Interviewer: What surface does this nanobody cover on its target, ribosomal RNA small subunit methyltransferase D from Gammaproteobacteria?

Designer: A patch of helix, strands and loops, where hydrophobic side chains lie among charged ones. The structures are models, and every effect on binding is predicted from them rather than measured.

Interviewer: The target sequence is: MAKKRLGKKTAAPGRLRIVGGRLRSRVLPVPAVEGLRPTPERVRETLFNWLAEVTEGSRCLDLCAGTGALGFEALSRGAAQVTFVENSRVASSALQKAADLLEASNVTIANADALQWLATAPASAFDIVFVDPPYAAGLVPDLCRLLDTRGWLADRALVYLEHDKRQAAPLLPENWLSLKDKNAGNVRYCLFAVQAAR

The starting binder is: EVQLVESGGGTVQPGGSLRLSCEVSGTVFRYLIYGWDRQAPGKQRELVATILFEASGAYADSVKGRFAISRDKDKNTVYLEMNNLKPEDTAVYYCDVPYRPSPGSPYEISWGQGTQVTVSS

Predicted starting complex, target first:
Amino acid sequence: MAKKRLGKKTAAPGRLRIVGGRLRSRVLPVPAVEGLRPTPERVRETLFNWLAEVTEGSRCLDLCAGTGALGFEALSRGAAQVTFVENSRVASSALQKAADLLEASNVTIANADALQWLATAPASAFDIVFVDPPYAAGLVPDLCRLLDTRGWLADRALVYLEHDKRQAAPLLPENWLSLKDKNAGNVRYCLFAVQAAR
Amino acid sequence: EVQLVESGGGTVQPGGSLRLSCEVSGTVFRYLIYGWDRQAPGKQRELVATILFEASGAYADSVKGRFAISRDKDKNTVYLEMNNLKPEDTAVYYCDVPYRPSPGSPYEISWGQGTQVTVSS
């Protein structure tokens, strides 16, 4: 009768270290929520090397933000503003506490479901969007469609996408040109340039 | 501001090759997503190739495998190698660069004057 694991479904509280930029080496607490883990430092380093020429002054969206690892890294590397969308109230509150700790005034946090938010909020164009939803089949195509069709993407916006390599590749808008496509384990990491909607 | 000057266009037979060049001047290199667009008569402008930083390029399906974009940072020049040209590649080709006038503002796109590519038998 080993039921002591019930209360330990969440991992121990963790840490998010910012890898580069003006906030390099700052450490943010990660709340103990099951499945809430920051994007690995190696992956963030690779992604932001790809984005090195474009992050400064950009408007970034961290969709399905989780720990905010991608959004806070973008902030550290000179993004002009970062919007986080996170469904979990606990994770959303932790994002706000992290932004306060960093004394960041150019951050917006929406505690909302990403699909609902993209469908109903007043659209504002972003230059860089991070799409890293919780592992669940079907979310990526709908998120990308709403991004593409509801005015969320600036001309030549960059979209970073993670998806499960073991499942069929998600259907993406035809006007998204693939710049990077890499694997780590069972996860595929993709970067796209968005061709202007006519 | 940024200025872009395209060259290298001309007339070529189907299956032929051309190399377009785009010389870039001005204070734009902080926002370095270069593109090549084309506009055929009576059609809308379409992005055919783009390059981010010094990474590999991305291409429209209609030119993938035939076109290659590259950048020479030392010469402030962007290239488009076009191989196995087809009549439907006939268009004016424009080099472009999105740039941001100030932090948080939308990108603006600077365009060159274009260079004509004609593929005819």

Numbering runs sequentially along each chain, without an antibody scheme. Binder I33, in CDR1, rests against target V54 and L158. What does I33K do?

Designer: The variant ranks worse, and the model finds no reliable placement for it. A charge probably sits poorly between those hydrophobic side chains.

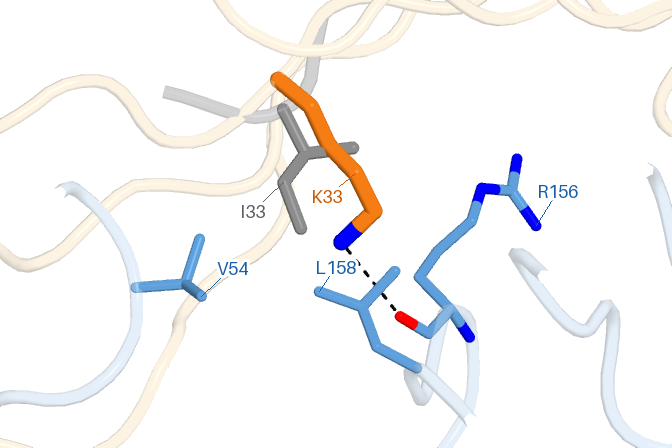
I33K near target V54, R156 and L158, with the old side chain gray, the new one orange and target residues blue. These views use one predicted model apiece and draw its polar contacts as dashes; some don't hold up in repeat predictions, and the text doesn't count them.

Interviewer: R30, also in CDR1, lies against target E56. How does R30S fare?

Designer: It ranks about the same. Serine only grazes E56, suggesting that the arginine contributes little.

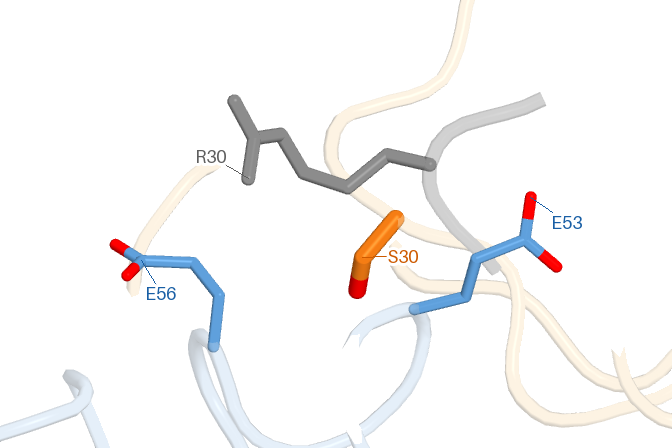
R30S with target E53 and E56.

Interviewer: In CDR2, A58 contacts the target's strand residues L177 and L179. What about A58G?

Designer: The modelled interface improves, making this the best design so far. Glycine just brushes target L177, S178 and L179, and binder R30 loses a contact with target E56. The contacts don't explain the gain.

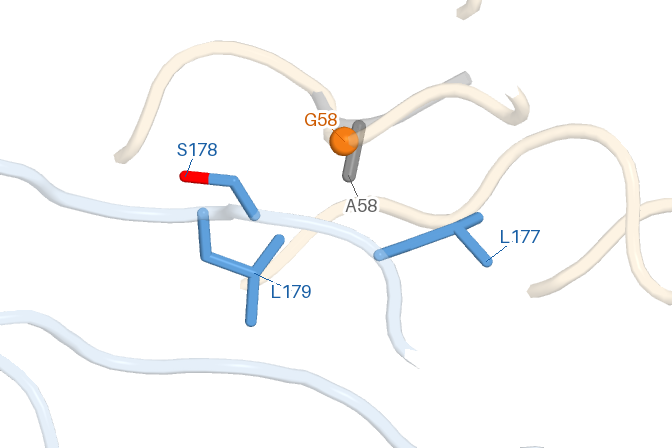
A58G with target L177, S178 and L179.

Interviewer: With A58G kept, take L32Y. This CDR1 leucine touches target V54.

Designer: The ranking hardly moves. Tyrosine skims target E53, binder T50 reaches target L177, and R30 loses a salt bridge to target E56. These changes may cancel out.

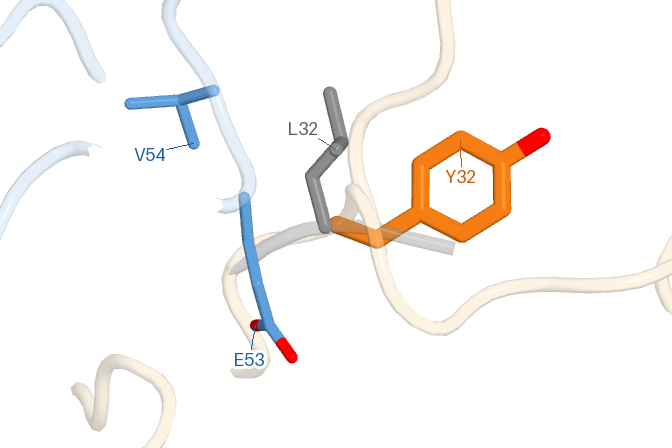
L32Y with target E53 and V54.

Interviewer: And Y59F, where the CDR2 tyrosine lightly touches target L177 and S178?

Designer: No real change is predicted. Phenylalanine still grazes L177, so the hydroxyl seems dispensable. New contacts from binder T50 and Y107 bring no net benefit.

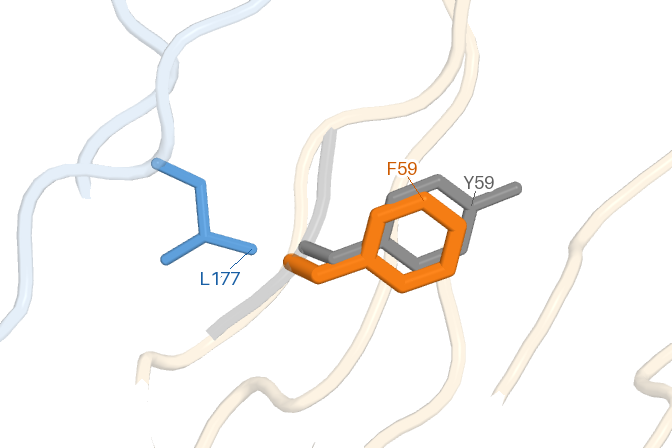
Y59F with target L177.

Interviewer: In the best design so far, I33 leans on target R156 and L158. What happens with I33A?

Designer: It ranks level. Alanine makes no lasting contact, and binder F29 leaves target E56. Lysine's earlier trouble therefore probably comes from its charge or length, more than from losing isoleucine.

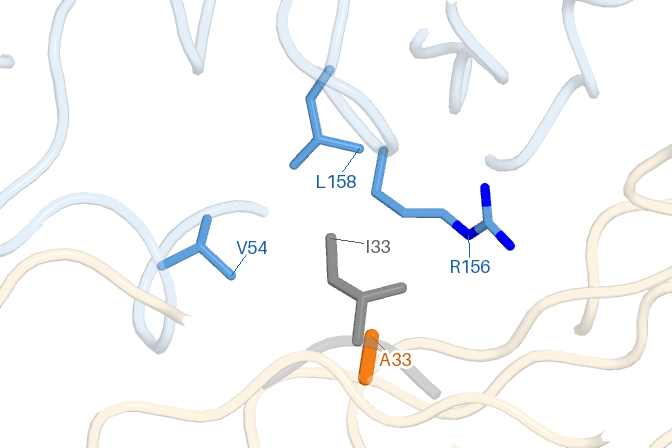
I33A with target V54, R156 and L158.

Interviewer: F53, in CDR2, sits against the target's helix at E53. How does F53S do?

Designer: It is more likely to bind, by the model, and is carried forward. Serine has no stable contact here, but binder K73 gains a salt bridge to target E53. Removing the ring may open that carboxylate to a better partner.

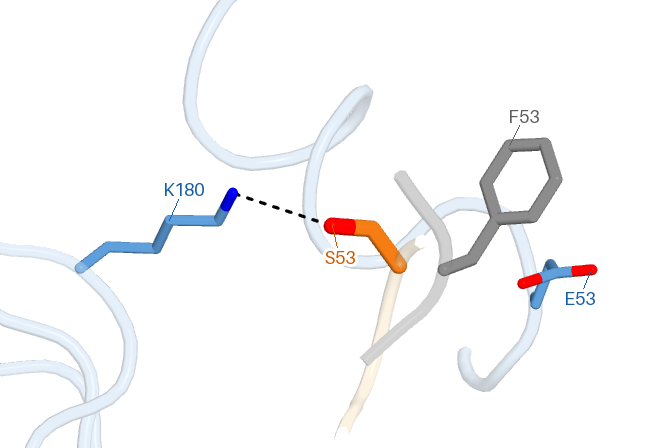
F53S with target E53 and K180.

Interviewer: In CDR3, Y107 touches target D127, A154 and D155, and hydrogen-bonds to the D155 backbone. What does Y107H do?

Designer: It is expected to help, and joins the best design so far. Histidine keeps the backbone bond and adds a hydrogen bond to D127, so a smaller polar ring may suit this acidic spot. Binder Y31 and L32 also gain bonds to the target's backbone, and binder A55 meets target K180.

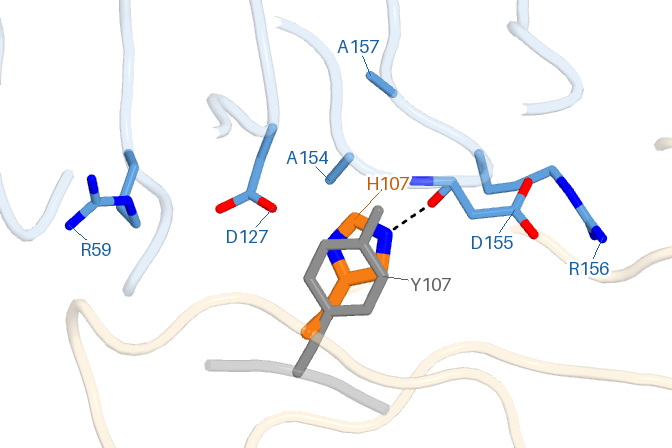
Y107H with target residues including D127, A154 and D155.

Interviewer: Binder E54, in CDR2, has no consistent contact with the target. What about E54S?

Designer: The prediction is essentially unchanged. Serine also stays clear, and losing the contacts of binder I33 with target R156 and A55 with K180 has no evident cost.

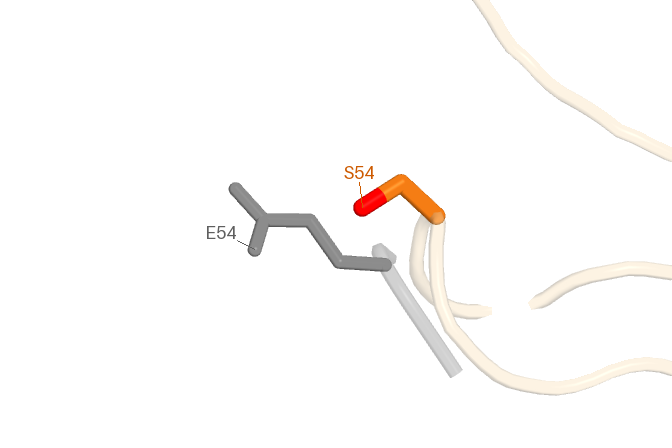
E54S, with no target residue close enough to be drawn.

Interviewer: L32 now lies against target E53, and their backbones share a hydrogen bond. How does L32I compare?

Designer: It ranks much the same. Both contacts persist, as one might expect from a similar side chain and a bond made through the backbone.

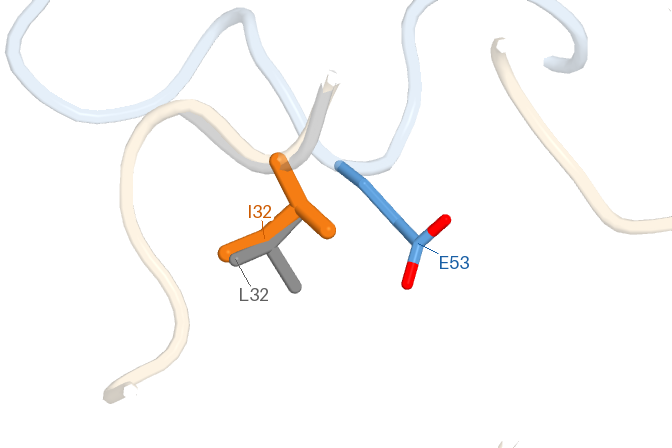
L32I with target E53.

Interviewer: I109, in CDR3, rests on target D155 and R156. And I109V?

Designer: The modelled interface holds steady. Valine reaches both residues despite a little reshuffling elsewhere, so the extra carbon appears unnecessary.

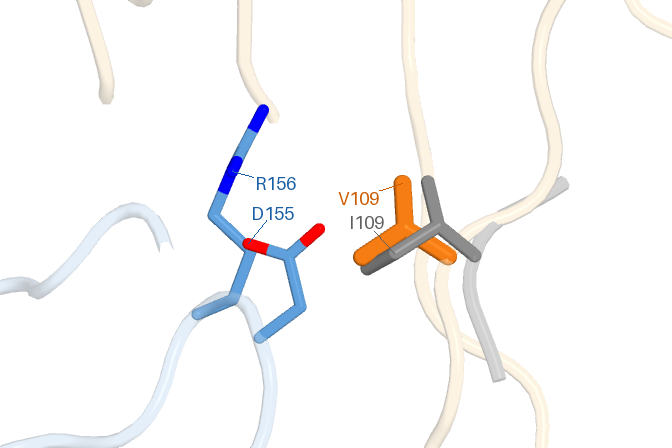
I109V with target D155 and R156.

Interviewer: R30 now only brushes target E53, V54 and E56. What does R30Y do?

Designer: It is expected neither to help nor to hurt. Tyrosine finds no regular partner, and binder A55 loses target K180. Like the serine result, this suggests a peripheral position.

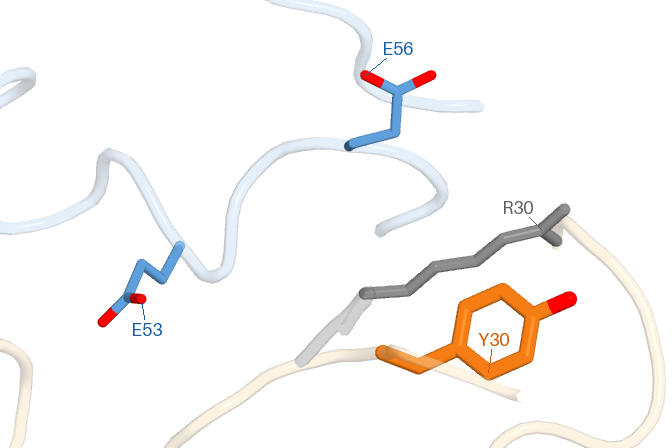
R30Y with target E53 and E56.

Interviewer: Consider R30K+E54S+G57T+P98V. Binder R30 has those faint contacts, E54 has none, G57 in CDR2 skims target S178 and L179, and P98 in CDR3 lies on target R156.

Designer: The variant ranks better and becomes the best design so far. The binder shifts position. Its K30 makes no sustained contact, S54 grazes target W50, and T57 and V98 keep their predecessors' partners. Binder I33 gains target V54, while in the framework D37 hydrogen-bonds to target Q195 and L47 reaches target A193. Binder Y31 lets go of target V54 and D127. The new seating may explain the gain, but no single substitution can be credited, and E54S alone is neutral.

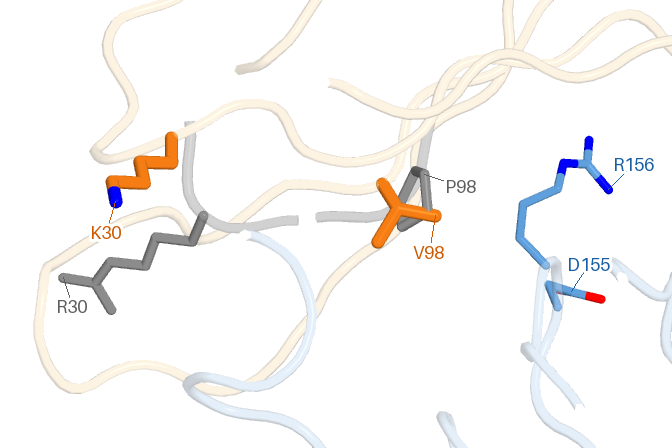
R30K and P98V with target D155 and R156, the old binder laid onto the new pose.

Interviewer: On that design, what about S53Y+R100L+S105Y+H107N? Binder S53 now hydrogen-bonds to target E53. In CDR3, R100 forms a salt bridge with target E56, S105 brushes target G57, and H107 bonds to the backbone of target V54 and E56 while touching G57, S58 and D127.

Designer: The modelled interface deteriorates sharply. Y53 and L100 still touch their glutamates but lose the polar bonds, Y105 only grazes G57, and N107 keeps just faint contacts. The framework links to target Q195 and A193 also go. Losing so many polar interactions is a plausible cause, though the blame can't be divided.

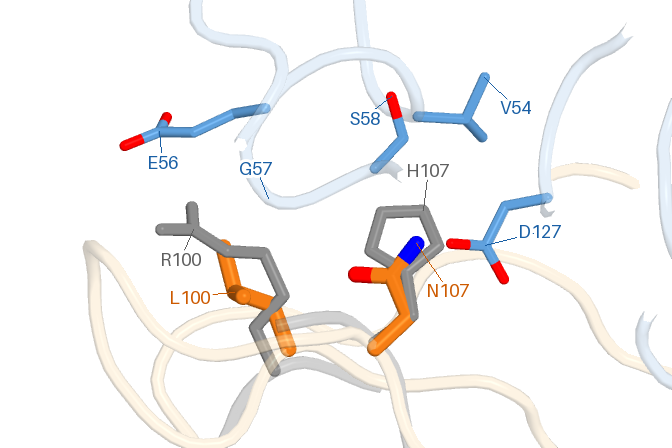
H107N and R100L with target V54, E56, G57, S58 and D127.

Interviewer: In the best design so far, L32 still sits against target E53. How does L32K fare?

Designer: It is far less likely to bind, by the model. Lysine hydrogen-bonds to the backbone of target V54 and E56, and binder R45 and S54 gain contacts. But binder D37, L47 and S56 lose their links to target Q195, A193 and K180. Since tyrosine and isoleucine are tolerated in earlier designs, the charge may be pulling the binder out of position.

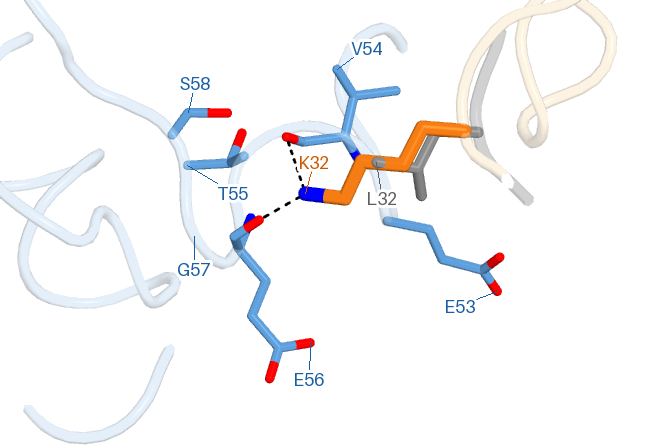
L32K with target E53, V54, T55, E56, G57 and S58.

Interviewer: Which design comes out best overall?

Designer: The one carrying R30K+F53S+E54S+G57T+A58G+P98V+Y107H. It ranks far better than the start, and its interface is predicted with confidence.

Its sequence is: EVQLVESGGGTVQPGGSLRLSCEVSGTVFKYLIYGWDRQAPGKQRELVATILSSASTGYADSVKGRFAISRDKDKNTVYLEMNNLKPEDTAVYYCDVVYRPSPGSPHEISWGQGTQVTVSS

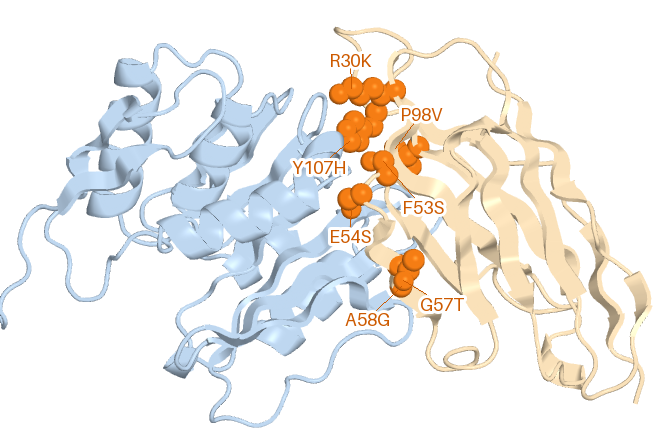
The final complex, with the target pale blue, the binder pale orange and side chains that differ from the start as orange spheres.

Interviewer: What does this target want from a binder?

Designer: The predictions favor a design that surrounds target R156, with salt bridges from binder D37 and D96 and nonpolar contact from I33, L47 and V98. Binder L47 and L52 cover the target's strand leucines, L177 and L179. The two aspartates and those binder leucines are never varied, so their importance is inferred from the structure.

Along the target's acidic helix and loops, the model favors polar partners: a small serine at binder position 53 for target E53, arginine at 100 for E56, and histidine at 107 for the nearby backbone and D127. It also prefers glycine to alanine at binder position 58, while position 30 is permissive.

Keep binder positions 32 and 33 uncharged, since lysine at either is expected to hurt, and avoid stripping the polar bonds from 53, 100 and 107 together.